Q: The target is a putative restriction endonuclease domain-containing protein from Pleomorphomonas.

Target sequence: MTRLAETPMSVEEFLRWQETQEERHELVDGRPRLMTGGTRAHRLISRNVLTFLHGALRGKPGQPMDEFAVVTAAGNIRYPDVLVDCGKGQLGDHLATGPTVVIEVASPTSLTTDYLQKPRDYASVPTISTYVILNQDIMRAAVLRRAGSELVLEGEAMGRHGLVDLPEIGVRLSLADVYEGLDLKE

Starting minibinder: MKETTEKMKVKKDGKPIEVEVKVTNYPEENYYDIKITDPEGKEKSERIPAKEPNLLVYFLVEKYVNN

This is the structural model for those sequences.
Amino acid sequence: MTRLAETPMSVEEFLRWQETQEERHELVDGRPRLMTGGTRAHRLISRNVLTFLHGALRGKPGQPMDEFAVVTAAGNIRYPDVLVDCGKGQLGDHLATGPTVVIEVASPTSLTTDYLQKPRDYASVPTISTYVILNQDIMRAAVLRRAGSELVLEGEAMGRHGLVDLPEIGVRLSLADVYEGLDLKE
Amino acid sequence: MKETTEKMKVKKDGKPIEVEVKVTNYPEENYYDIKITDPEGKEKSERIPAKEPNLLVYFLVEKYVNN
């Protein structure tokens, strides 16, 4: 039996423990939770987003990263599929220092209850201003934006002509680009 | 049966409102019940098959609050 069932892990304990594990975990309510592997669609969408942001942010502040850690005020550690970190960090860092945009591809096997907790988690990170959730099977995105201490669901983008504005990093994300190569129906 | 209740903010007519979202998972019966309650106490409910339906709770909230 691990310490998982008995004593909540701190962020530092989790990071050391994670280095010894073959599988990626996130830290939720003091407990490591195994992260499921992504489908081909999941990986292609994440790659398309990361590649677009890398090109669009060249020469600008903000570094797009895949599967990099965000620490929340409650001591959770999340690894969104893509984040943009505008903080000044060091190459040896394991944690984002100023994440501004978080983008996740919804997994078909994700628990619905986890999606209810994530907006509160990300809202507790004051630098995060936009949280985008992308569907895998249709061209559709939910967009939550910061208002004060909270992230507010402000609408959705749909179809190949759908657009998600990311004004804090000065780009516009096209769903046609997000879903390129997946041949999804609108 | 697992049940989760959370509050979330959603934009309606340009202004944030708070809704309560209750998700009940019935794993042996293979469905979820989702109940969304607005600030005035009005409730909207839906039963959704547990097989992954490509429907995020955020899309349901957006639909029920704004359409």
């Amino acid at each position: 039996m691990t310490r998982l069932a008995e004593t909540p892990m701190s962020v530092e304990e989790f990071l050391r423990w994670q280095e010894t594990q073959e599988e990626r975990h996130e830290l939720v309510d003091g407990r490591p939770r195994l992260m499921t592997g992504g489908t081909r669609a999941h990986r292609l969408i994440s790659r398309n987003v990361l590649t677009f942001l890398h090109g669009a942010l060249r020469g600008k502040p903000g570094q797009p990263m895949d599967e990099f850690a965000v620490v929340t005020a409650a001591g959770n550690i999340r690894y969104p599929d893509v984040l943009v970190d505008c903080g000044k960090g060091q190459l040896g860092d394991h944690l984002a220092t100023g994440p501004t945009v978080v983008i996740e591809v919804a997994s078909p096997t994700s628990l619905t209850t986890d999606y209810l907790q994530k907006p509160r988690d990300y809202a507790s990170v004051p630098t995060i201003s936009t949280y985008v959730i992308l569907n895998q099977d249709i061209m559709r995105a939910a967009v939550l934006r910061r208002a004060g201490s909270e992230l507010v669901l402000e609408g959705e983008a749909m179809g190949r002509h759908g657009l998600v504005d990311l004004p804090e990093i000065g780009v516009r994300l096209s769903l046609a680009d997000v879903y390129e190569g997946l041949d999804l129906k609108e | 049966m697992k049940e989760t209740t959370e509050k979330m903010k959603v934009k309606k007519d340009g202004k944030p409102i708070e809704v309560e979202v209750k998700v009940t998972n019935y794993p042996e019966e293979n469905y979820y019940d989702i109940k969304i309650t607005d600030p005035e106490g009005k409730e909207k409910s839906e039963r959704i098959p547990a097989k992954e339906p490509n429907l995020l709770v955020y899309f349901l909230v957006e639909k029920y609050v704004n359409n």

All structures and binding effects here are computed predictions, untested by experiment.

What does E6F/E52M do? Binder E6, on the first strand, touches target L116 and forms a salt bridge with R120, while binder loop residue E52 lies near the like-charged target D137.

A: The pair is predicted to be strongly deleterious, and no reliable bound arrangement emerges. Losing the salt bridge may outweigh any relief of repulsion, though either replacement could be responsible.

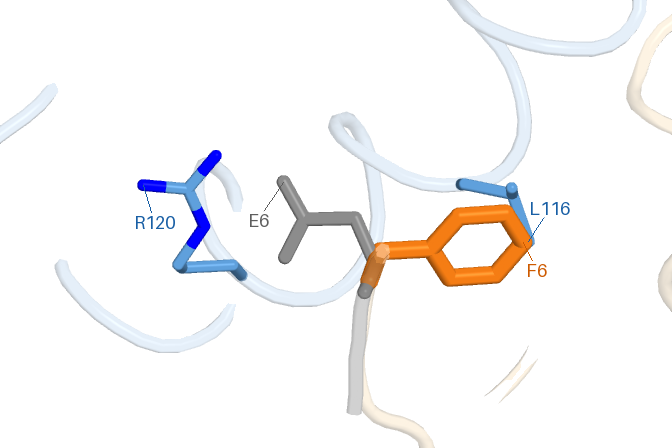
E6F is overlaid on the earlier pose beside target L116 and R120, with the old side chain gray, the new one orange and target residues blue. Throughout, dashed lines are the polar contacts of just the one model drawn; the text follows the consensus of the predictions, so the two can differ.

Q: And K11Y/V23N? Binder K11 pairs its backbone with target L153 and its charge with E154. Binder V23, on the second strand, touches target T112.

A: This is a far poorer predicted binder. Y11 keeps the backbone hydrogen bond and touches target V152 and E154, but N23 finds no steady partner and the binder shifts. The lost charge pair and lost nonpolar contact may both matter.

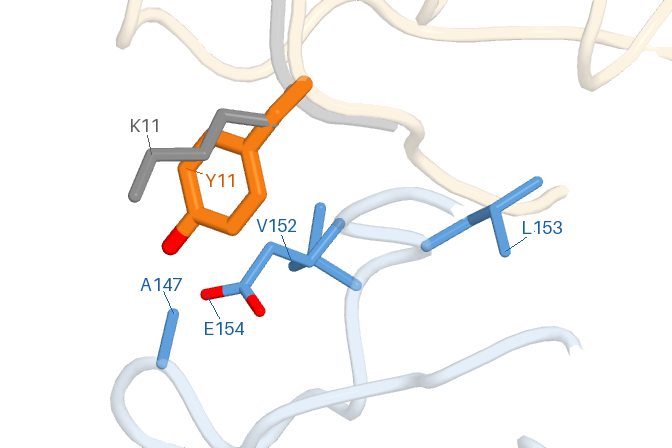
K11Y is shown with target V152, L153 and E154.

Q: What about Y58L/E62S in the binder's helix? Y58 hydrogen-bonds to the backbone of target Y115 and lies against Y115, P119, I133 and A142. E62 only grazes target L153 and G155.

A: The mutant is predicted to be neutral. L58 retains contact with target Y115, S62 stays marginal, and binder V57 now meets target T112. Neither original side chain seems essential.

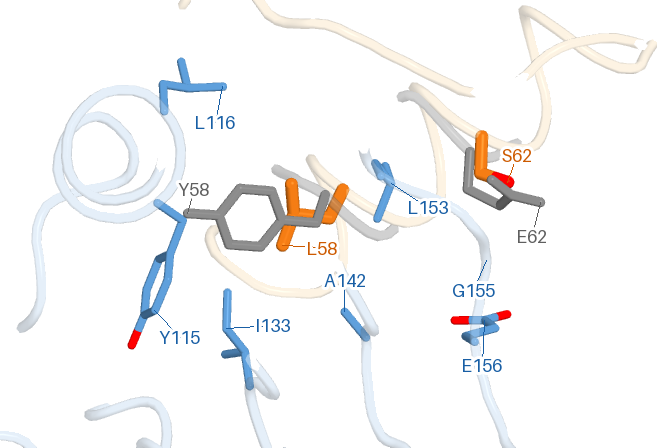
Y58L/E62S is shown with target Y115, A142, L153 and G155.

Q: What if Y58L comes alone, replacing that same hydrogen-bonding ring?

A: The modelled interface holds about level, so the starting design stays. L58 touches target Y115 and A142, and new contacts elsewhere, including binder E6 with target Q117, may offset the missing ring.

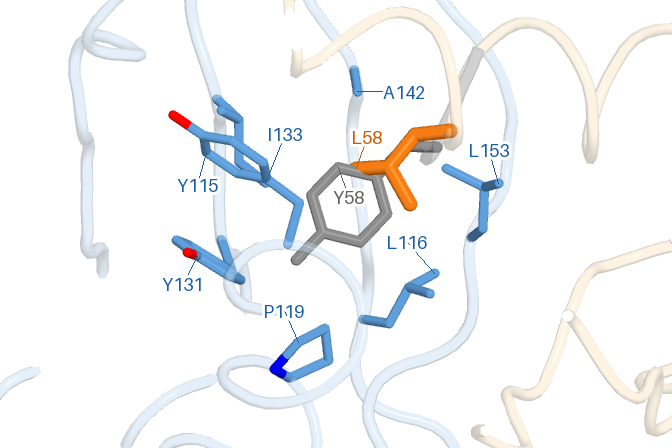
Y58L is shown among target Y115, P119, I133 and A142.

Q: Its helix neighbor F59 rests against target R140, A141, A142 and E156. How does F59M fare?

A: The modelled interface deteriorates. Of those partners, methionine keeps only R140, suggesting that a broad aromatic ring covers this surface better than a flexible chain.

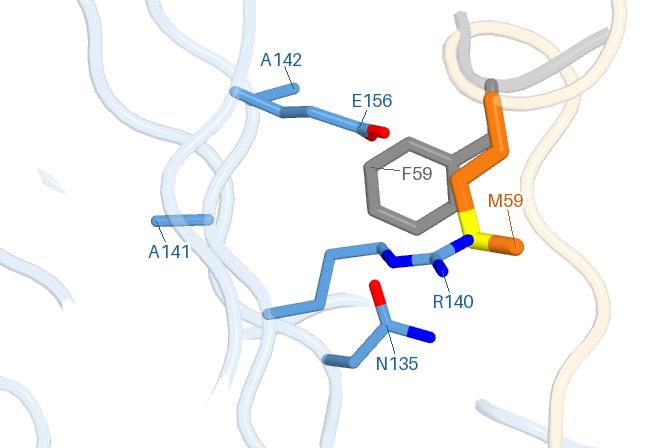
F59M is shown with target R140, A141, A142 and E156.

Q: On the binder's first strand, V10 touches target L153. What happens with V10A?

A: It is predicted to be deleterious. Alanine still reaches L153, but probably buries less of it, and it also favors strands less than valine does.

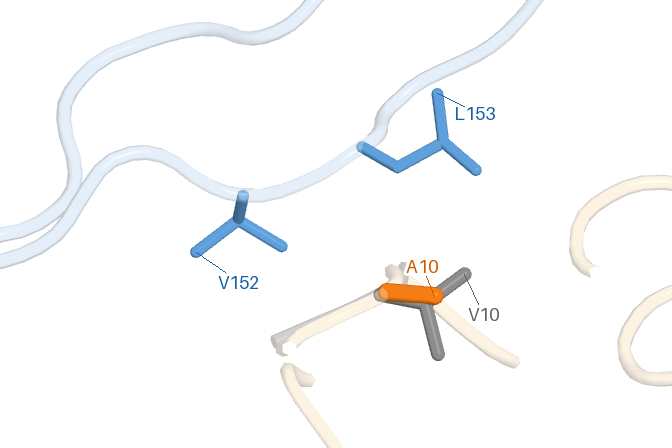
V10A is shown beside target V152 and L153.

Q: And E62D, shortening the helix glutamate that skims target L153 and G155?

A: Predicted binding is essentially unchanged. D62 sits near the like-charged target E156, and binder F59 loses contact with target A141 and A142. These changes look unfavorable, so the contacts do not explain the tolerance.

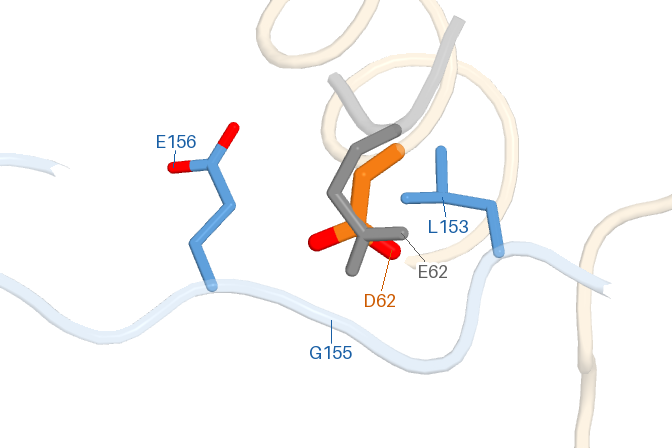
E62D is shown with target L153, G155 and E156.

Q: What does V21Y/V23Q do? These second-strand valines touch target L116 and T112, respectively.

A: It gives a much poorer predicted binder, with no dependable placement on the target. Larger, more polar side chains may fit badly against this target helix, but their effects cannot be separated.

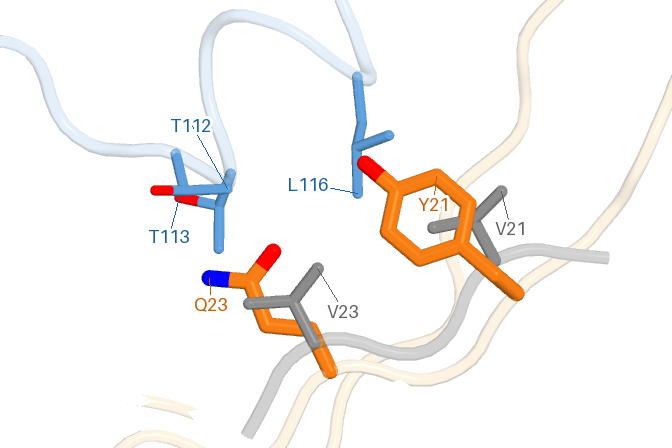
V21Y/V23Q is overlaid on the earlier pose near target T112, T113 and L116.

Q: Binder helix residue V57 only brushes target T112 and L116. What about V57A?

A: That replacement is predicted to be deleterious. Alanine keeps only a faint contact with T112. Valine may fill useful space or support the binder's own fold, though such light contacts leave the reason uncertain.

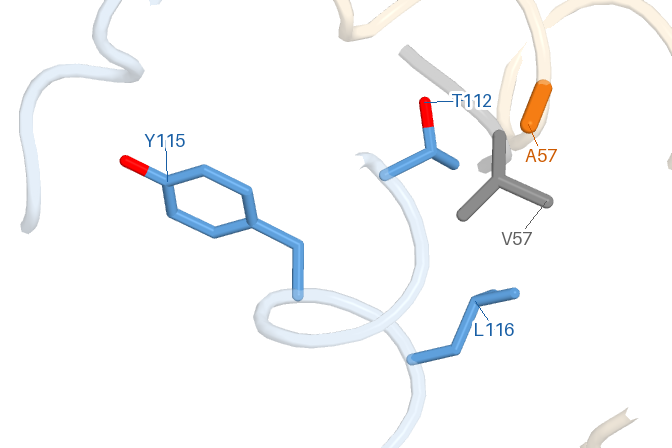
V57A is shown with target T112, Y115 and L116.

Q: How about E62L, where the binder's glutamate hardly reaches target L153 and G155?

A: The modelled interface improves, and this becomes the best design so far. Leucine settles against target L153, G155 and E156. It probably supplies nonpolar coverage that glutamate, aspartate and serine cannot.

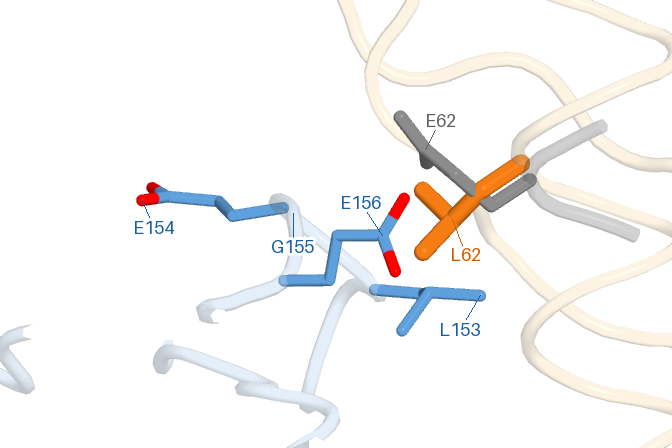
E62L is shown beside target L153, G155 and E156.

Q: With E62L carried forward, what does N54G do? This binder helix asparagine lightly touches target A106, S107, P108, T112 and Y115.

A: It is predicted to be beneficial and is also kept. The G54 backbone hydrogen-bonds to target T112. Binder E52 gains hydrogen bonds to T112 and contact with target L111, while binder Y58 leaves target P119. Removing the side chain may let the backbone approach more closely.

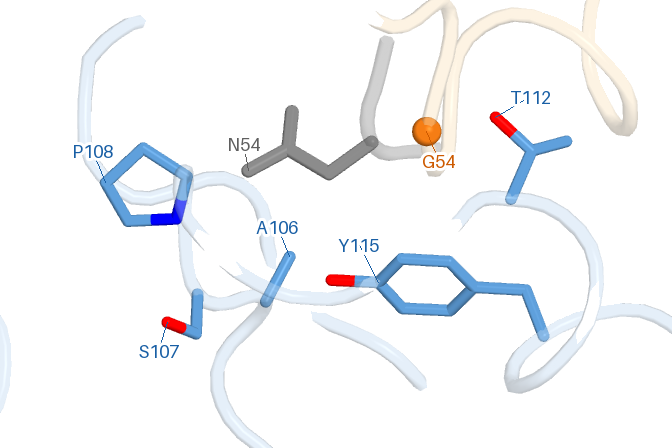
N54G is shown with target A106, P108, T112 and Y115.

Q: On that background, what about F59Y, at the ring covering target R140, A141, A142 and E156?

A: It is predicted to be neutral and is not adopted. Tyrosine keeps those contacts and adds hydrogen bonds to target N135 and the A142 backbone. The cost of stripping water from its hydroxyl may cancel the gain.

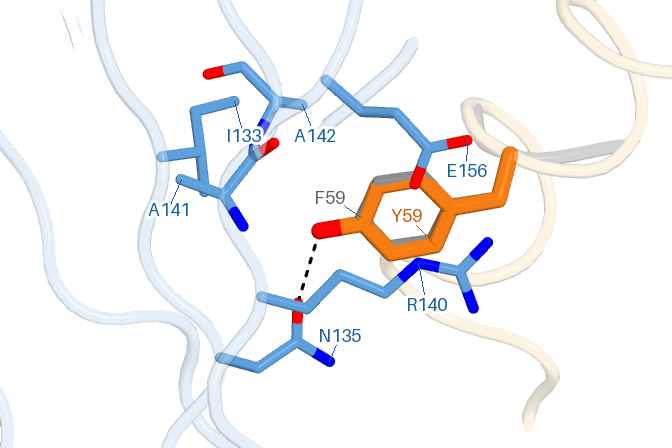
F59Y is shown with target N135, R140, A142 and E156.

Q: And M8L/L62E? Binder M8, on the first strand, touches target L153, while binder L62 covers target L153, G155 and E156.

A: The modelled interface deteriorates sharply. L8 scarcely reaches the target, E62 keeps only G155, and binder E52 loses its hold on target L111 and T112. Undoing E62L probably contributes, and M8L may expose L153 further, though its share is unknown.

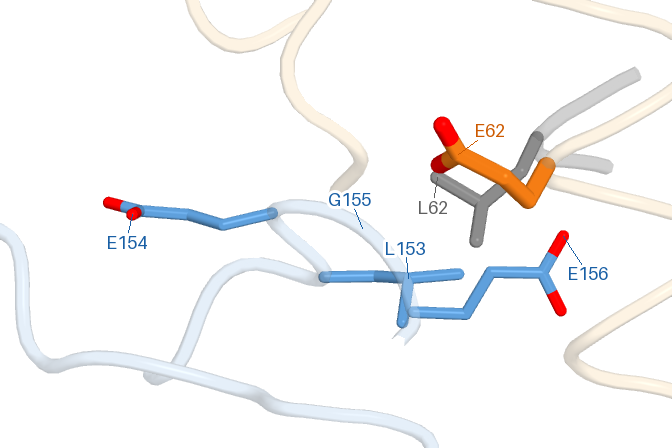
L62E is shown beside target L153, G155 and E156.

Q: What happens with Y58L/F59Y? In the best design so far, Y58 hydrogen-bonds to the target Y115 backbone and touches Y115, I133, A142, L144 and L153. F59 still covers target R140 through A142 and E156.

A: This is a better predicted binder, and both replacements are carried forward. L58 touches target Y115, A142 and L153, while Y59 hydrogen-bonds to target N135 and the A142 backbone. Binder V23 and V57 pick up target T112 and L116, respectively, although binder E52 lets go of L111 and T112.

The smaller leucine may give the neighboring tyrosine room to settle. Each replacement was neutral alone, but that Y58L mutant lacked E62L and N54G, so the background could also matter.

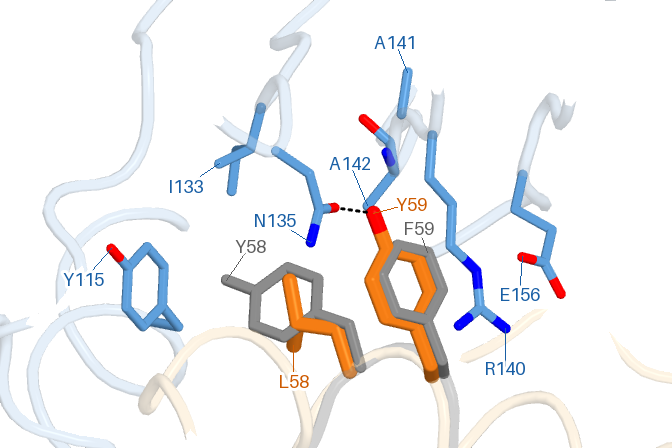
Y58L/F59Y is shown with target Y115, N135, R140 and A142.

Q: Binder loop residue P53 makes glancing contact with target P108. How does P53F fare?

A: It is predicted to be highly deleterious. F53 reaches target T112, but binder L58 loses target Y115 and binder L62 loses target E156. Exchanging a rigid proline for a bulky ring may disturb how the adjoining helix sits.

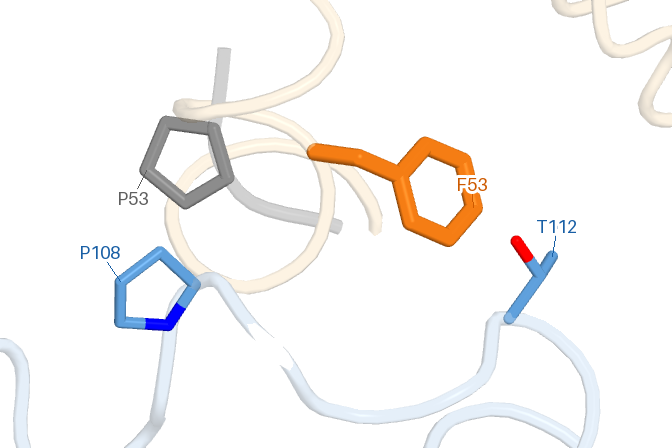
P53F is shown with target P108 and T112.

Q: And T4I/V10I on the binder's first strand, where T4 touches target T113 and V10 touches target L153?

A: The mutant is a poorer predicted binder than the best design so far. Both isoleucines keep the same partners, so the contacts reveal neither the cause nor which replacement is responsible.

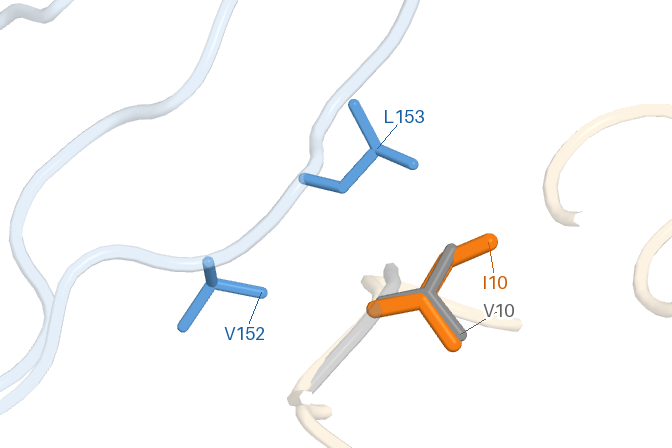
V10I is shown beside target V152 and L153.

Q: Which design comes out best overall?

A: The one carrying N54G/Y58L/F59Y/E62L. It is a far better predicted binder than the start, with a confidently modelled interface.

Final sequence: MKETTEKMKVKKDGKPIEVEVKVTNYPEENYYDIKITDPEGKEKSERIPAKEPGLLVLYLVLKYVNN

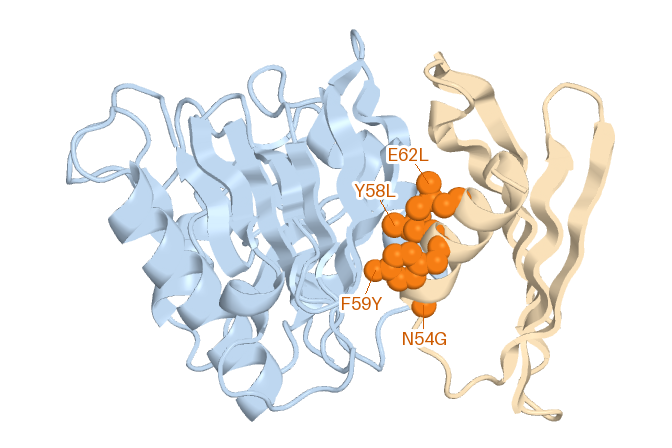
The whole final complex shows the target in pale blue and the binder in pale orange, with side chains that differ from the start as orange spheres.

Q: What does this target want from a binder?

A: The predictions favor a strand that pairs with the backbone of target L153 through binder K9 and K11, with salt bridges from binder E6, K9 and K11 to target R120, E150 and E154, respectively. They also favor nonpolar side chains around target L153, supplied by binder M8, V10, L58, V61 and L62, and compact valines at binder positions 21, 23 and 57 against target T112 and L116.

In the binder's helix, the models prefer glycine at 54, leucine at 62 and an aromatic ring at 59, best as tyrosine alongside L58. They argue against trimming V10 or V57 to alanine, putting methionine at 59, or replacing P53 with phenylalanine. Removing the E6 or K11 salt bridges and placing larger, more polar residues at 21 and 23 also look unfavorable, although that evidence comes only from paired replacements.